# Antibody variants against EsaM

Target, EsaM from Pseudomonadota: MDLQWQRQTELWLRLMGASPQPSANSLTLNRGRDRVFLEQDQGRARLTLARSLPVPQRQPTLLRLLQLLQPEAGGGIPLRTWLAGDALWISAAAPPDSGAEQWTELARRQRRLLDRVMENPNENGQ

Starting Fv, numbered sequentially along each chain: VH: QVQLVQSGAEVKKPGASVKVSCKAFGYTFTDYSMHWVRQAPGQGLEWVGWILPSRSITNYAQKFQGRVTMTRDTSISTAYMELSRLRSDDTAVYYCARELMRYFRLDIWGQGTMVTVSS VL: DIQMTQSPSSVSASVGDRVTIACRASESIDDDLNWYQQRPGKAPQLLIYAASNLESGVPSRFSGSGSGTDFTLTINSLQPEDFATYYCQQYKYVPWTFGGGTKLEIK

Here is the predicted structure of the unmutated complex.
């Protein structure tokens, strides 16, 4: 276990308001209806959000997200999104050399984007 | 039609290891988390840990850290739980269970695998 | 870790009775609580999710209530198939934890 990774994951858990956990290459939090994953792969952090959606909302929400992630729309950090199981998934690699504060902001951005798309279904998809 | 089918009962001596399998039918195995829960004879339920099969992400209860390993083979839709350095108090029925993300509930359970550890 | 305390540990009742089972969390878990039923010799089955919602196929004589730290499972008009052990389980915090169970026996 990388000592820097351990320090950053401990800070990340505090910033996310989570109970302490042993540091690991991957960590998982439940936040309301969402599950948030933090993974280390080859020196970079990856933040993934999964949210269960009712069947009628899955495809429309996915399509709206895909429209927002096109280069013309400009989203900043590249996001990937897909359906699996009963949930919609959003994932992004954090910037190189980032730490807990950037990871926390990325997780919050993913959640805000999904909330916005679900709250205003006609805003970006008509 | 959705079901989880586990491997058969095991009898082991203290210090040995056991590997229990759990094969999924009727749904896309890699789309859902799989949990392992055990129950000692006459006792309650105890969470052992879980795995996300698509990325092999695992979480284990602290009392099993260092002794339990959860793996999967996605080509045959099968999850595995291996428990090492077995003790007599590891004697239990071991269940696998699928998680639905909505309210994080365990909706489908395997039939259970009895593991008996005796000298 | 969140401790889940169930009471009573066992209860004897007759067919047709109303039974209430309590579950208490060591700290607030909002409504992040599931109930499972385990019949003798069988795997557990999900009964109630998010404190009060019946899983599909569960008879309406079952109901759940509560939030925060105190929760109840109620069975109205007990049936012979309801003699089983009942477990609460919290999912707000990892690791997940179960209550010790309440065994419901025929009087």
């Amino acid at each position: 276990m990388d000592l820097q990774w351990q320090r950053q994951t401990e800070l990340w858990l505090r910033l996310m308001g989570a109970s302490p956990q042993p540091s690991a290459n991957s960590l998982t939090l439940n936040r309301g209806r969402d599950r948030v994953f933090l993974e280390q792969d080859q020196g970079r952090a990856r933040l993934t959000l999964a949210r269960s959606l009712p069947v009628p909302q899955r495809q429309p929400t996915l399509l709206r997200l895909l429209q927002l992630l096109q280069p013309e729309a400009g989203g900043g950090i590249p996001l990937r999104t897909w359906l699996a199981g009963d949930a919609l998934w959003i994932s992004a690699a954090a910037p190189p050399d980032s730490g807990a504060e950037q990871w926390t902001e990325l997780a919050r951005r993913q959640r805000r984007l999904l909330d916005r798309v679900m709250e205003n279904p006609n805003e970006n998809g008509q | 039609q959705v079901q989880l089918v586990q491997s058969g009962a095991e009898v082991k001596k203290p210090g040995a290891s056991v590997k229990v399998s759990c094969k999924a039918f009727g749904y896309t195995f890699t789309d859902y988390s799989m949990h392992w829960v055990r129950q000692a004879p006459g006792q309650g339920l105890e969470w052992v840990g879980w795995i996300l099969p698509s990325r092999s992400i695992t979480n284990y209860a602290q009392k099993f850290q260092g002794r339990v390993t959860m793996t999967r083979d996605t080509s045959i839709s099968t999850a595995y739980m291996e428990l090492s350095r077995l003790r007599s108090d590891d004697t239990a029925v071991y269940y696998c269970a699928r998680e639905l993300m909505r309210y994080f509930r365990l909706d489908i359970w395997g039939q259970g695998t009895m593991v008996t550890v005796s000298s | 870790d969140i401790q889940m305390t169930q009471s009573p540990s066992s209860v004897s009742a007759s067919v047709g009775d109303r039974v209430t089972i309590a579950c208490r969390a060591s700290e607030s878990i909002d409504d992040d609580l599931n109930w499972y039923q385990q019949r003798p010799g069988k795997a557990p089955q999900l009964l109630i999710y998010a404190a009060s919602n019946l899983e599909s196929g569960v008879p309406s004589r079952f109901s759940g209530s509560g939030s925060g730290t105190d929760f109840t499972l109620t069975i109205n008009s007990l049936q012979p198939e309801d003699f089983a052990t009942y477990y609460c389980q919290q999912y707000k915090y990892v690791p997940w934890t179960f209550g010790g169970g309440t065994k419901l026996e025929i009087k």

All structures and binding changes here are computed predictions, not laboratory measurements.

## Step 1: heavy-chain R102Q

The takeaway for R102Q is that predicted binding improves. Glutamine keeps the backbone hydrogen bond to target D86 but gives up arginine's packing against target S52, so the contacts do not explain the gain. This variant becomes the current lead.

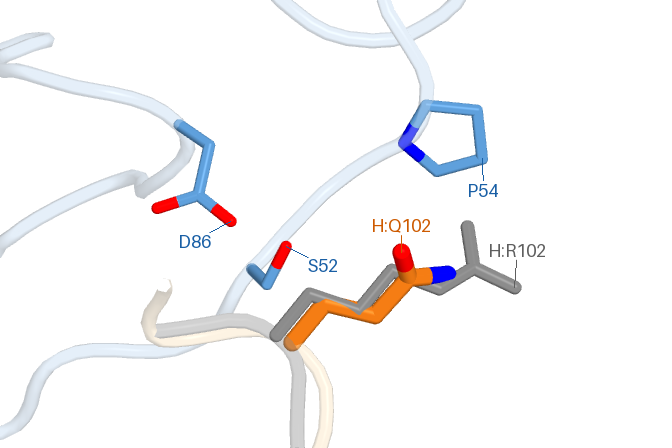
Heavy-chain R102Q near target S52, P54 and D86, with the old side chain gray, the new one orange and the target blue. Dashes in these pictures mark polar contacts in a single prediction; only those that persist from model to model count as bonds in the text.

## Step 2: heavy-chain S33T, light-chain Y91S

This variant is modelled to associate about as readily as the current lead. Heavy-chain position 33 only grazes target R35 either way, while light-chain S91 forms a backbone hydrogen bond to target N30, which tyrosine merely brushed. Neither swap is kept.

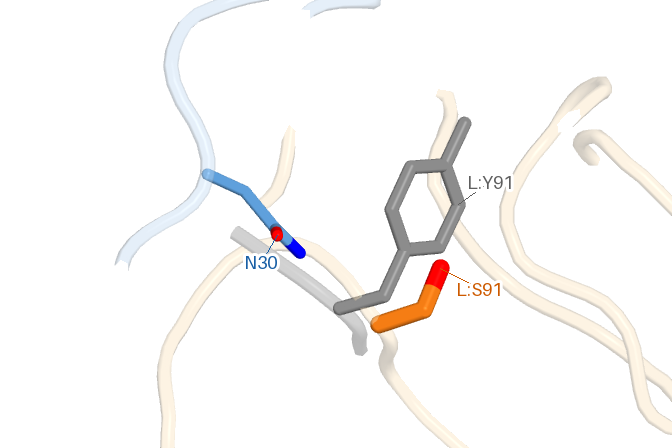
Light-chain Y91S beside target N30.

## Step 3: heavy-chain S33R, I57L, L100D

Predicted affinity falls far below the current lead's. I57 had rested against target S26, F37 and E39, but the variant has no reliable pose to compare. Repulsion is one possibility: the swaps would put arginine near target R35 and aspartate near target D86.

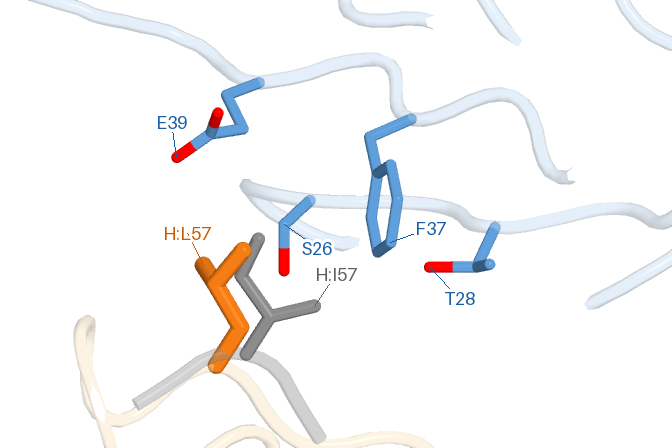
Heavy-chain I57L laid onto the earlier pose, with target S26, T28, F37 and E39.

## Step 4: heavy-chain D31N, M101F, F104Y

What these swaps do to computed binding is reduce it sharply. M101 had fitted against target R35, A50 and A87, and F104 against target N30, R33 and R35. Bulkier replacements may crowd this patch, but the pose is too uncertain to tell.

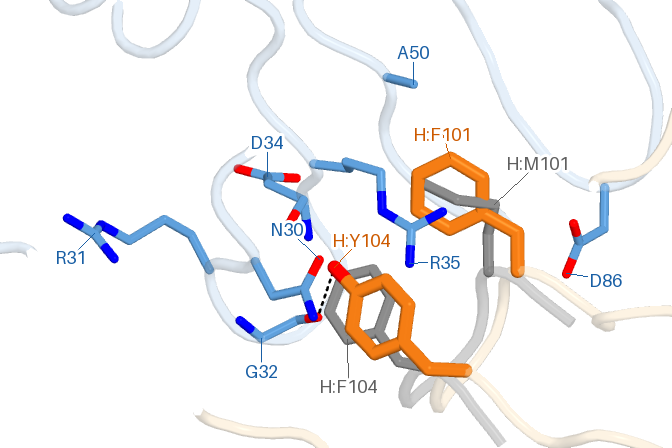
Heavy-chain M101F and F104Y near target N30, R35, A50 and D86.

## Step 5: heavy-chain I57L, Q102R, F104S

This variant is expected to bind more weakly than the current lead. Leucine loses target S26, serine trades phenylalanine's broad packing for a hydrogen bond to target R35, and arginine undoes step 1. Any of the three could contribute.

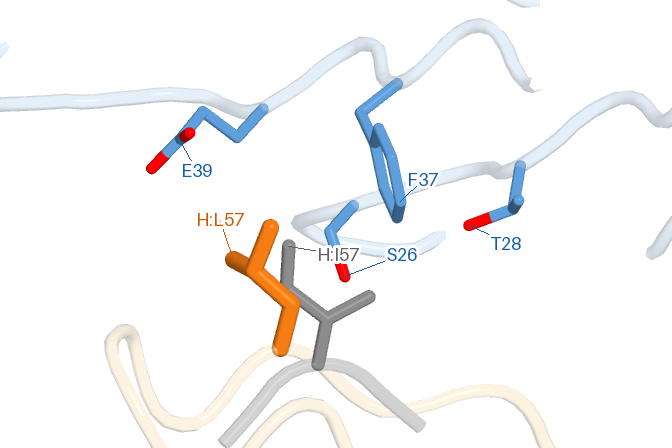
Heavy-chain I57L with target S26, T28, F37 and E39.

## Step 6: light-chain Y91S, P95H

For this pair, predicted binding improves. S91 again hydrogen-bonds through the backbone to target N30. H95 makes no lasting contact, but neighbouring light-chain V94 now settles against target T28 and L29. Removing proline may let the loop adjust, though neither swap is tested alone. Both enter the current lead.

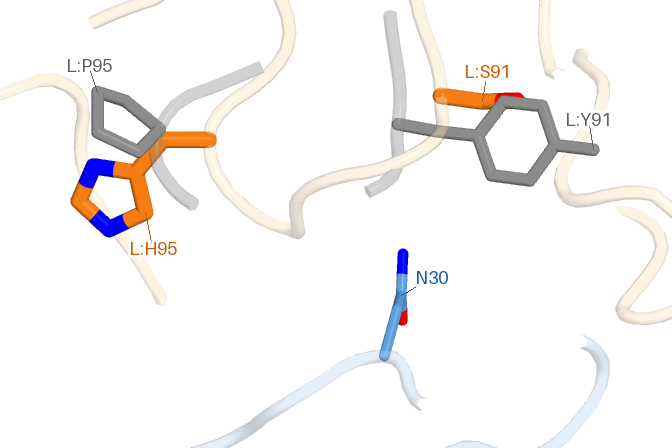
Light-chain Y91S and P95H with target N30.

## Step 7: heavy-chain Y32K

The Y32K variant is modelled to associate far less readily than the current lead. Lysine exchanges packing against target G85 for a salt bridge to target D86, while heavy-chain D31 loses its contact with target A84 and its hydrogen bond to G85. The charge pair apparently cannot replace a close fit along this loop.

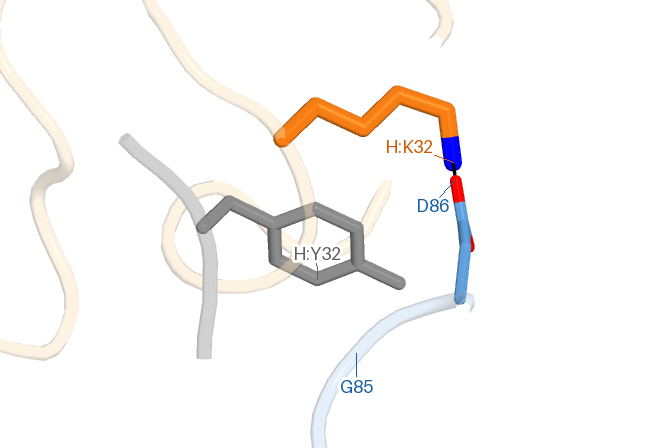
Heavy-chain Y32K beside target G85 and D86.

## Step 8: heavy-chain D31I, Q102R, F104T

Computed affinity drops steeply relative to the current lead, and no dependable pose emerges. Isoleucine cannot supply aspartate's hydrogen bond to target G85, and threonine lacks the ring that covered target N30, R33 and R35. These are plausible costs, as is reversing step 1.

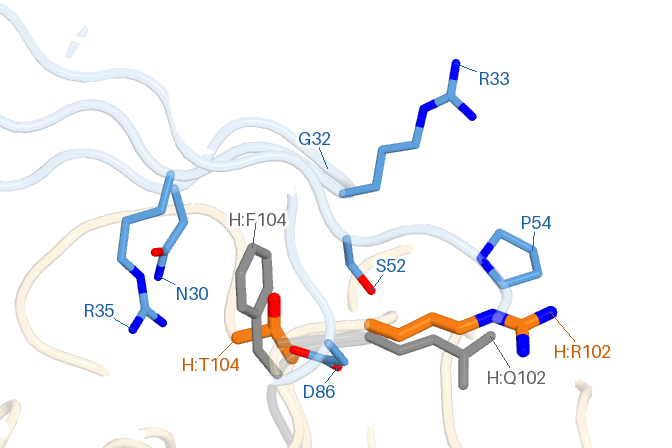
Heavy-chain F104T and Q102R near target N30, R33, R35, S52 and D86.

## Step 9: light-chain D30S

D30S does essentially nothing to predicted binding. Neither side chain consistently reaches the target, which probably explains the indifference. The current lead stands.

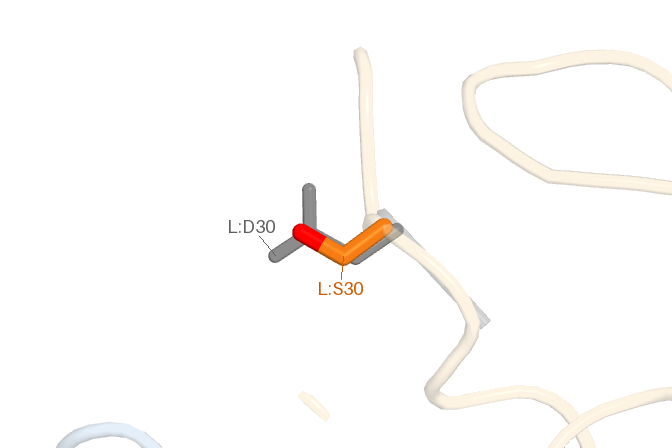
Light-chain D30S, with no target residue close enough to draw.

## Step 10: heavy-chain D31Y, light-chain S91V, K92Q

Weaker binding than the current lead's is expected here. Tyrosine still lies against target A84 and G85 but loses the hydrogen bond to the G85 backbone. Both light-chain positions meet target N30 as before, making that lost bond a likely but unproven cause.

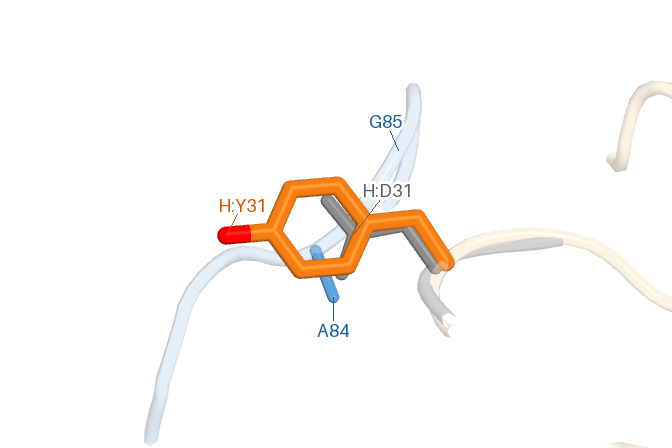
Heavy-chain D31Y beside target A84 and G85.

## Step 11: heavy-chain R55K

The takeaway for R55K is that computed binding holds steady. Lysine preserves the salt bridge to target E39 and avoids arginine's close approach to the positive target R46. Either cation seems to serve, and the current lead keeps arginine.

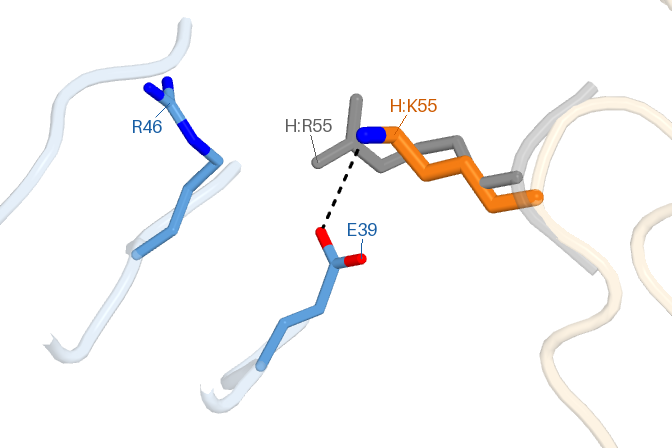
Heavy-chain R55K with target E39 and R46.

## Step 12: heavy-chain D31S, I57F, light-chain K92S

EsaM is predicted to associate much less readily with this variant than with the current lead. Heavy-chain S31 loses target G85, hydrogen bond included, and F57 reaches target L27 and T28 while leaving E39. Light-chain position 92 still only skims target N30, so suspicion falls on the heavy-chain swaps.

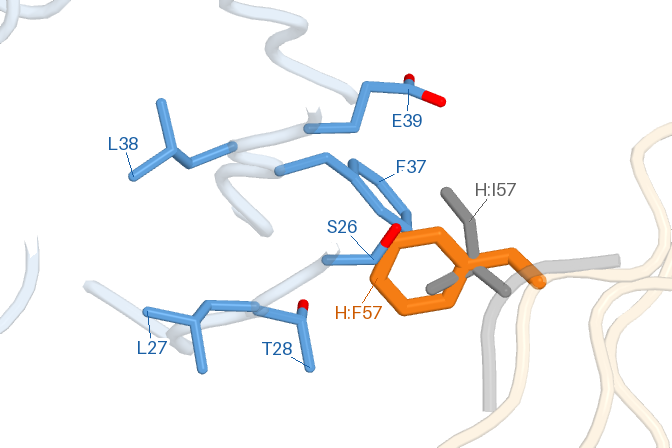
Heavy-chain I57F among target S26, L27, T28, F37 and E39.

## Step 13: heavy-chain Y103G, light-chain D30S, W96T

Modelled affinity increases over the current lead. Glycine gives up tyrosine's packing against target R33, and light-chain D31 and D32 lose their salt bridges to that residue. Neither swapped light-chain position holds a contact before or after, so the contacts leave the gain unexplained. D30S alone was neutral, suggesting that removing one or both aromatics helps the loops settle. All three swaps join the current lead.

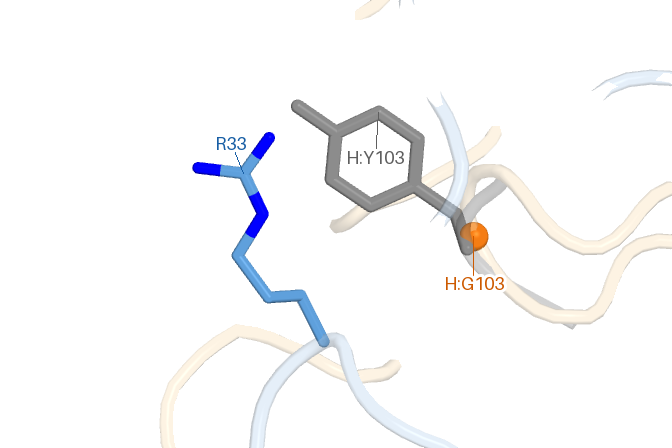
Heavy-chain Y103G beside target R33.

## Step 14: heavy-chain L52T, F104L

What this pair does to predicted binding is weaken it greatly. L52 had nestled against target F37 and W89, whereas threonine scarcely reaches F37. L104 retains target N30 but loses R33 and R35. Both smaller side chains probably leave useful surface uncovered.

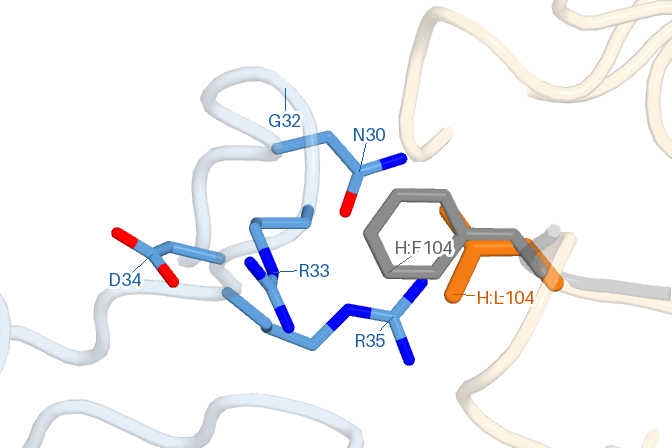
Heavy-chain F104L near target N30, R33 and R35.

## Step 15: heavy-chain R55L, L100A

This variant is expected to bind more weakly than the current lead. Leucine cannot form the salt bridge to target E39, while position 100 stays at the fringe of target D86. Since lysine was tolerated at 55, the missing charge is the likelier cause.

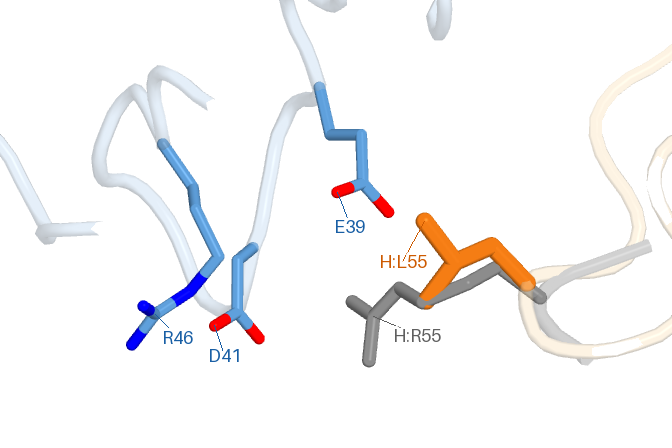
Heavy-chain R55L with target E39, D41 and R46.

## The resulting design

The step 13 variant ranks highest, with predicted binding far better than the start's. It carries heavy-chain R102Q and Y103G, plus light-chain D30S, Y91S, P95H and W96T.

Sequence: VH: QVQLVQSGAEVKKPGASVKVSCKAFGYTFTDYSMHWVRQAPGQGLEWVGWILPSRSITNYAQKFQGRVTMTRDTSISTAYMELSRLRSDDTAVYYCARELMQGFRLDIWGQGTMVTVSS VL: DIQMTQSPSSVSASVGDRVTIACRASESISDDLNWYQQRPGKAPQLLIYAASNLESGVPSRFSGSGSGTDFTLTINSLQPEDFATYYCQQSKYVHTTFGGGTKLEIK

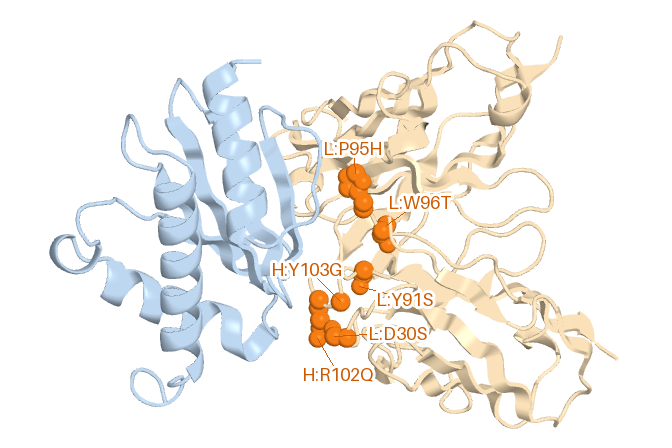
The whole complex, with EsaM pale blue, the antibody pale orange and side chains that differ from the start as orange spheres.

## What EsaM wants from a binder

The predictions favor hydrophobic heavy-chain side chains across the target's strands: W50, L52 and I57 around target F37, flexible M101 against target R35, A50 and A87, and aromatic F104 over target N30, R33 and R35.

Around that core, they favor heavy-chain D31 and Y32 at target G85, a positive heavy-chain residue 55 facing target E39, and glutamine over arginine at heavy-chain 102. Acidic heavy-chain E99, never varied, pairs with target R35. Light-chain S91 and V94 extend the interface along target T28 to N30.

They disfavor lysine at heavy-chain 32 and, on evidence from combined swaps only, replacing heavy-chain D31, L52, I57 or F104. Extra salt bridges are no guarantee: predicted binding falls in a variant that gains one and rises in a variant that sheds those to target R33.